# Editing a nanobody against a pentapeptide repeat-containing protein

The target was a pentapeptide repeat-containing protein: MNLNAKRQGAMPLSLQNTQRNTISDLNGLIENRQLVGLNIRGEKISAIIYRSNLSEISFRDICFSYLTLNRCCLENITFENCDMRNVCFSHSVVTKPIVFRGCQVAGMRLMNMHRRMFVFEECSGVGQILIA

The starting nanobody, numbered sequentially rather than by an antibody scheme, was: QVQLQESGGGLVQPGGSLRLSCAASGSISDDNFGGWYRQVPGKERELVATIYGAGRTTFADSARGRFTISRGNAKNTVYLQMNNLKPEDTAVYYCWSFDLFSEDALTWGQGTQVTVSS

Folding the sequences together gives this model.
């Protein structure tokens, strides 16, 4: 058990996942993790990712049940052929581009985010992204 | 600043039911999310159920169909209704609350023991 646990309660040691094909913990509450080089495809994702670093992540062919990225550092993330309606980026920093290719992005939420590093290619619904 | 108070744990026979409650103190925004993890000693925590800001819910495969998660009318309380309990549901159950607008967004409860044994 690591010492990164919050004052109120302990979380298990963060899982460092250097594998490129599988993410075993991208469901539920994910906190203080380093997620690197993951390729996620065709699966339901239902997660809150909090105070974590995500790098070199590819999401492909996903209709998200729920995904919130809150207070994360994000770099070089790609979404391909995904339905982003249930996705929220919140209070996060983007240091290298997040690219959306062939995605439905209407209803995607950006909360306290700078979108200059968001790149949309062949997406529908860009004018209907909810910005707060 | 926000504190969570859990209740409802205890000893129950297989096939029985329990209802866990997680009451938040202090101010909570309408975008607050809640959920329950459980932990068997020596194992990592396992997600049990989550209720999201729009009312959507998710469950672990082991809980699906047997457990229900809901909010109270004031939205300061999250409930986990556990039916048809099995010995493998024995664990310490932790509630958590996530507030998108709070500086310290994540809060954990102290845990409540659920024991299912004949």

All structures and effects on binding described here were computed, not measured.

## CDR2 and CDR3

The first mutant was Y52D/S102G. In the binder's CDR2, Y52 lay against target I48 and Y66, while S102 in CDR3 made a backbone hydrogen bond to target R71. With both edits made, the predicted interaction was preserved, and the starting design remained the template, the best design so far. The binder shifted, D52 found no lasting partner, and G102 kept the backbone bond. A new contact between binder T58 and target Y66 may have offset the missing ring.

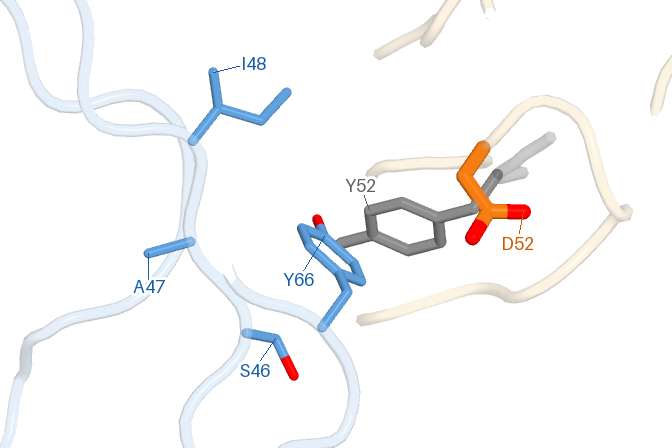
Y52D, with the old side chain in gray, the new one in orange, and target S46, A47, I48 and Y66 in blue. In every panel, a dashed line is a polar contact in that particular model; the text goes by what most predictions agree on, which may be fewer bonds.

L100R replaced a CDR3 leucine that rested on target N70. This binder was expected to grip about as tightly as the template. The arginine reached target Y66 and hydrogen-bonded to T68 and, through backbone, S90. Those gains were perhaps cancelled by the nearby positive charge of target R109 and by lost bonds along the loop, including the salt bridge from binder D104 to target R51.

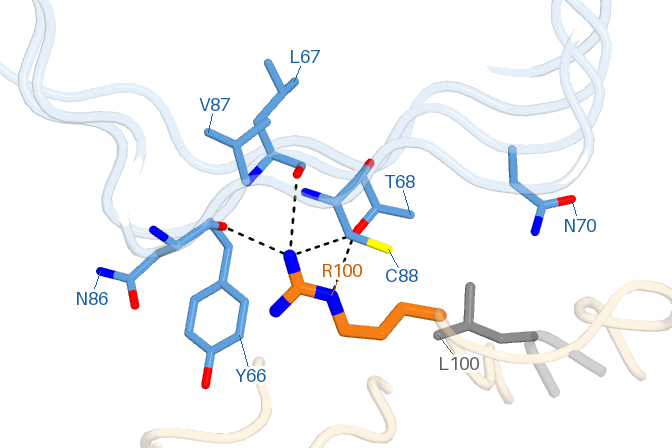
L100R near target Y66, T68, N70 and C88.

A105G/L106W changed two residues lying on target Y50. A105 also made a backbone hydrogen bond to it, and L106 also touched target L29. In the prediction, this looked like a far worse binder than the template. It could not be placed on the target with confidence, so no contacts explain the loss. Glycine may have loosened the loop, or tryptophan may have been too bulky.

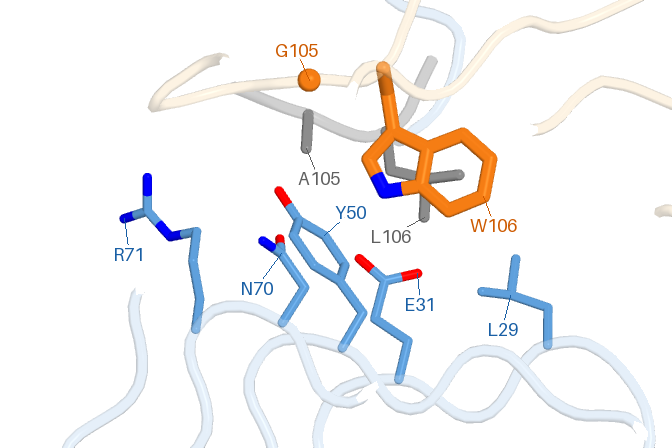
A105G/L106W with target L29, E31, Y50, N70 and R71.

S102A removed the hydroxyl from a residue whose only contact was the backbone bond to target R71. Against the template, predicted binding came out better, and S102A was carried forward. The bond survived, and binder Q3, T107 and W108 gained contacts with target Q8 or G9. Alanine added no contact of its own, so the benefit was probably indirect.

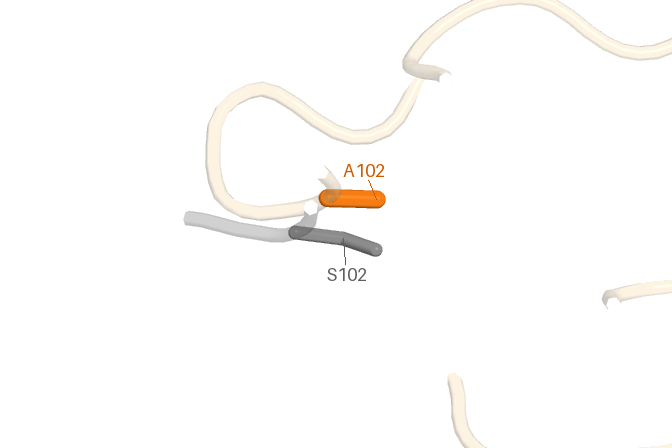
S102A, with no target residue close enough to draw.

A105P put proline in place of the alanine that touched and hydrogen-bonded to target Y50. The modelled interaction held at the template's level. In a shifted pose, proline met target Y50 and R71 but made no hydrogen bond, as might be expected of a residue with no backbone NH. The extra packing may have compensated.

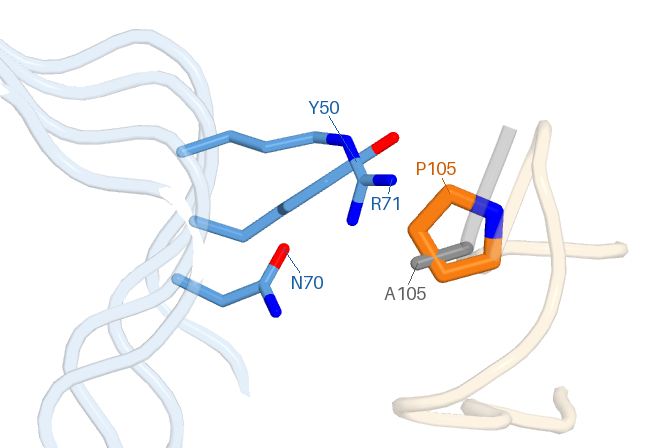
A105P beside target Y50, N70 and R71.

## Around target Y50 and R51

F98L/D104N altered a ring that spanned target I48, Y50 and N70, along with the aspartate paired with target R51. The mutant was predicted to grip more loosely than the template. The pose moved, L98 reached only target Y50, and neutral N104 lost the salt bridge. Either the smaller hydrophobic surface or the missing charge could have been responsible.

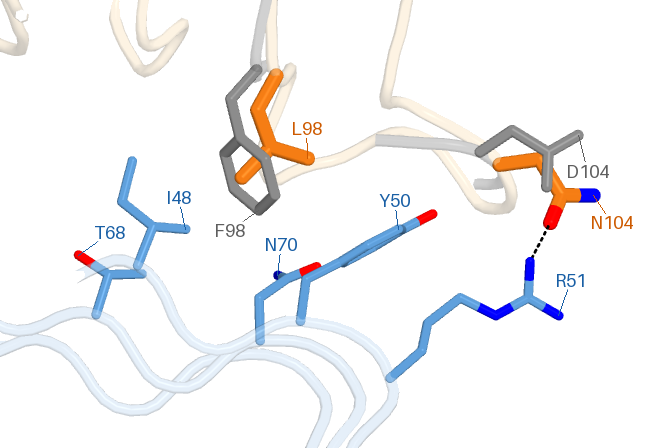
F98L/D104N with target I48, Y50, R51, T68 and N70.

D104Y/L106F replaced the same aspartate and a leucine that, in this template, touched target L29, E31 and Y50. It looked like a worse binder in the model. The pose again shifted, with F106 still on target L29 and Y50, and Y104 only grazing the latter. The lost salt bridge is a plausible cause, although L100R had lost it without a net penalty.

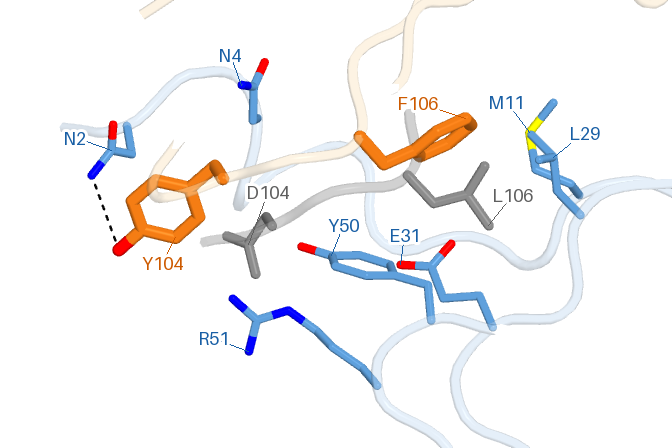
D104Y/L106F near target M11, L29, E31, Y50 and R51.

## Around target Y66

Y52R/R56I edited CDR2, where Y52 leaned on target Y66 and hydrogen-bonded to S46, and R56 brushed target S65 and N86. The computed comparison favored the mutant, which became the template. Neither new side chain made a steady favorable contact, and R52 sat near the like-charged target R109. However, binder L100 and E103 gained backbone bonds to target R71, Y50 and R51, suggesting that the pair of edits let CDR3 settle better.

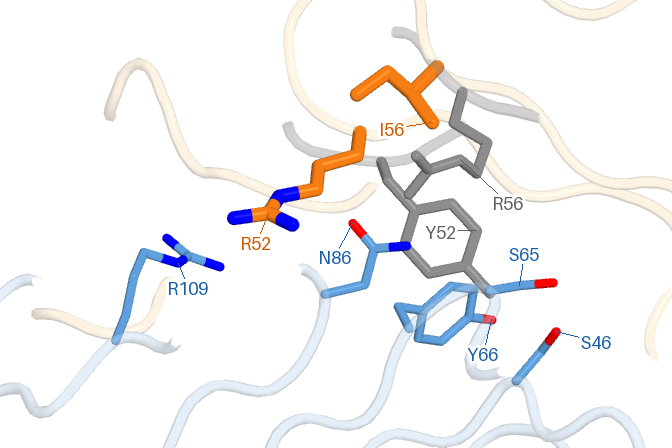
Y52R/R56I with target S46, S65, Y66, N86 and R109.

F33M/A102S replaced the CDR1 ring lying on target I48 and Y66, and restored serine at the position bonded to target R71. Together, the edits severely undermined the predicted interaction. M33 still touched both partners and added target S46, but S102 scarcely reached R71, and binder L100 and E103 lost backbone bonds. A flexible methionine may support this arrangement less well than a ring, and undoing S102A probably contributed.

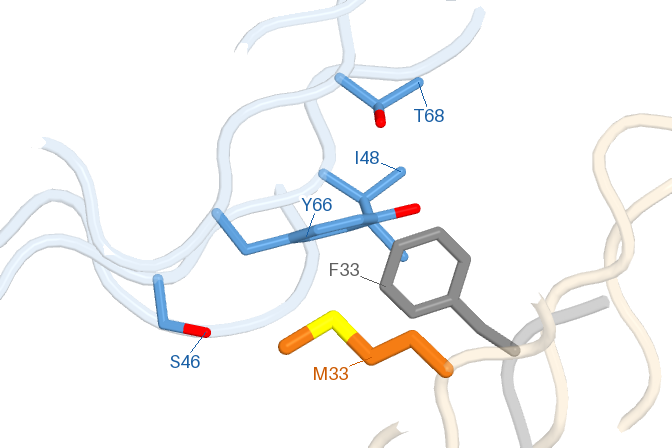
F33M beside target S46, I48, Y66 and T68.

## The CDR3 tip and CDR1

F101D exchanged a ring resting on target M111 for a small acid. The expected grip was about as tight as the template's. D101 only skimmed target H91 and M111, but binder L100 now touched that methionine, possibly covering for the lost ring.

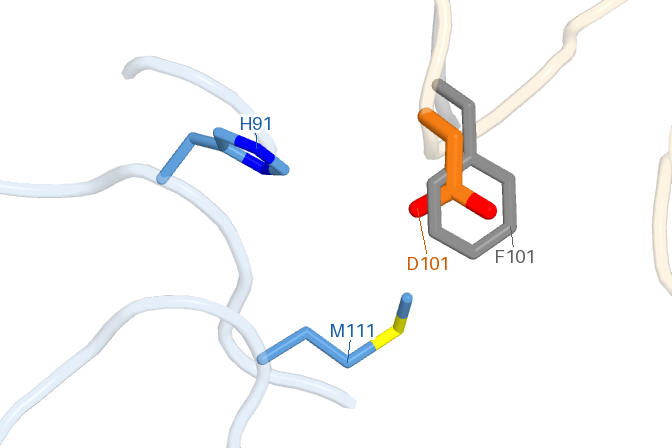
F101D beside target H91 and M111.

E103Y changed a residue that made backbone hydrogen bonds to target Y50 and R51. The modelled binder looked neither better nor worse than the template. Tyrosine made only glancing contact with target Y50, R51 and R71, suggesting that neither the glutamate's charge nor its bonds were essential.

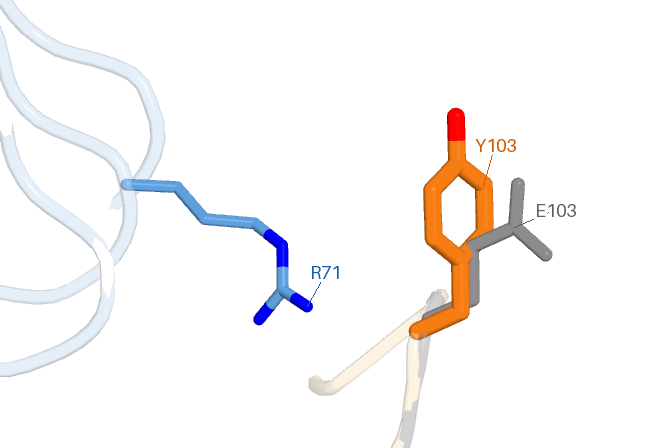
E103Y beside target R71.

F33S, on its own, removed the ring that covered target I48 and Y66. Set against the template, predicted binding was worse. Serine hydrogen-bonded to target Y66 but no longer reached I48, and CDR3's backbone bonds rearranged. A small polar group was apparently a poor substitute for a broad hydrophobic face.

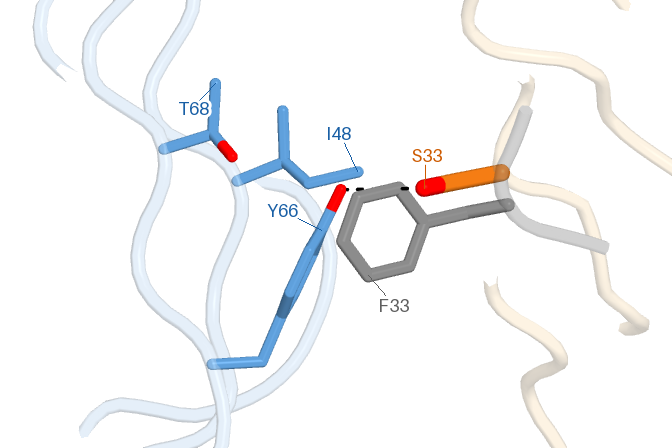
F33S with target I48, Y66 and T68.

L100D replaced the leucine that touched target N70 and made a backbone bond to R71. Once it was made, the computed interaction weakened. D100 formed a salt bridge with target R109, hydrogen-bonded to N70 and touched M111, yet binder E103 lost its backbone bonds. The cost of stripping water from a carboxylate may have outweighed the attractive new pairings.

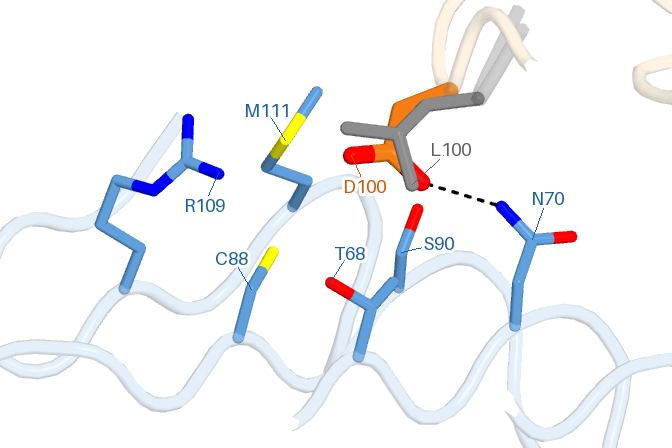
L100D near target N70, S90, R109 and M111.

F101W enlarged the ring that sat on target M111. The binder was predicted to grip more tightly than the template, and the edit was kept. Tryptophan spread across target H91, M111 and A132, while binder L100 also met M111 and binder T50 hydrogen-bonded to target Y66. Since aspartate had been tolerated here, phenylalanine probably contributed little, whereas the larger indole could reach more of the surface.

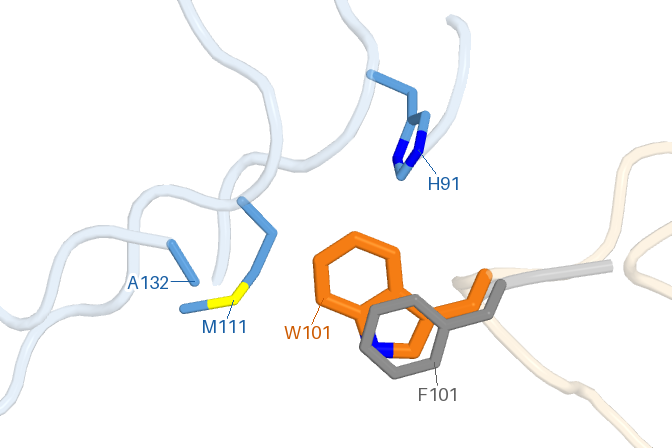
F101W with target H91, M111 and A132.

## CDR2 and the base and tip of CDR3

R52F/W96Y changed an arginine with no steady partner and a tryptophan that bridged target L29 and I48. In the prediction, this looked like a worse binder than the template. F52 lay across target S46, A47, I48 and Y66, while Y96 kept only L29. The pose shifted and framework contacts broke, including a salt bridge from binder E44 to target R20, which may have outweighed the new packing.

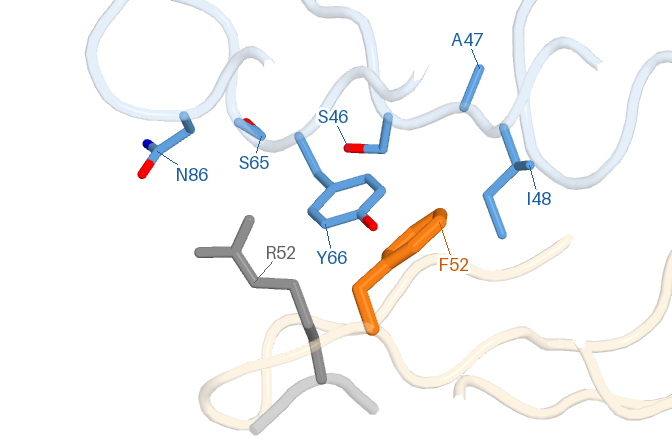
R52F near target S46, A47, I48 and Y66.

R52F was then made alone, again replacing the unpaired arginine. Compared with the template, computed binding was far worse. F52 touched target S46 and Y66, while binder T50 and T58 lost their hold on that tyrosine, so the ring may have displaced more useful contacts. The contacts do not clearly explain why the loss was milder with W96Y present.

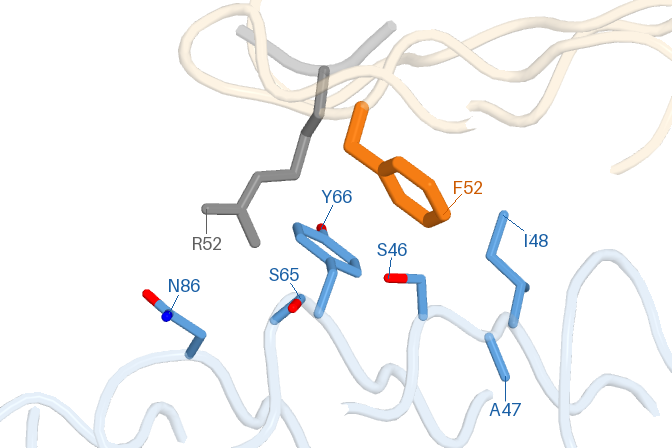
R52F with target S46, I48, S65, Y66 and N86.

G53P/W96Y combined an edit at a CDR2 glycine that had no lasting contact with one at the tryptophan on target L29 and I48. The pair undermined the modelled interaction. P53 found no partner, Y96 again missed target I48, and binder T50 no longer packed against target Y66. The smaller ring or a stiffened CDR2 could each account for this.

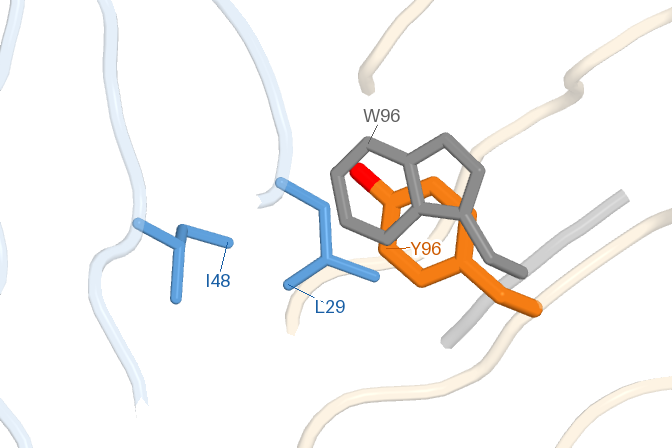
W96Y beside target L29 and I48.

A102D added a charge at the position with the backbone bond to target R71. The binder was expected to hold about as tightly as the template, which stayed unchanged. Aspartate kept that bond without forming a salt bridge, consistent with a side chain that does not engage the target.

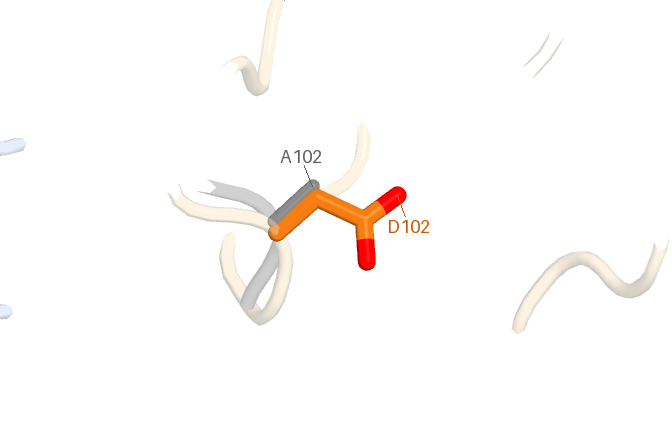
A102D, with no target residue near enough to show.

## The whole interface

The best design carried Y52R/R56I/F101W/S102A and was predicted to bind far better than the start, with a confidently modelled interface. Its sequence was: QVQLQESGGGLVQPGGSLRLSCAASGSISDDNFGGWYRQVPGKERELVATIRGAGITTFADSARGRFTISRGNAKNTVYLQMNNLKPEDTAVYYCWSFDLWAEDALTWGQGTQVTVSS

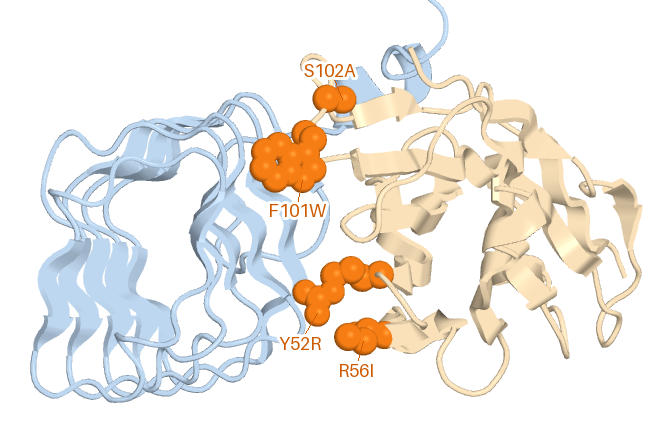
The final complex, with the target in pale blue, the binder in pale orange, and side chains that differ from the start as orange spheres.

The predictions favored broad aromatic side chains over the target's hydrophobic patches: binder F33 on I48 and Y66, W96 on L29 and I48, F98 on I48 and Y50, and W101 on H91, M111 and A132. Single edits supported this at positions 33 and 101, while 96 and 98 were changed only in pairs. Binder Y37, R45, Y94 and W108, never edited, added framework contacts around target P12, L15 and L29.

In CDR3, the favored design made backbone bonds to target Y50, R51, N70 and R71, and kept leucines at 100 and 106 and an aspartate at 104 facing target R51. Alanine or aspartate suited position 102, while 103 tolerated tyrosine and 105 proline. In CDR2, the predictions preferred R52 together with I56, leaving target Y66 to binder T50 and T58.

They disfavored phenylalanine at 52, serine at 33, aspartate at 100 and the A105G/L106W pair. The first three each made new contacts while others were lost, so an edit against this target is best judged by its effect on the whole interface.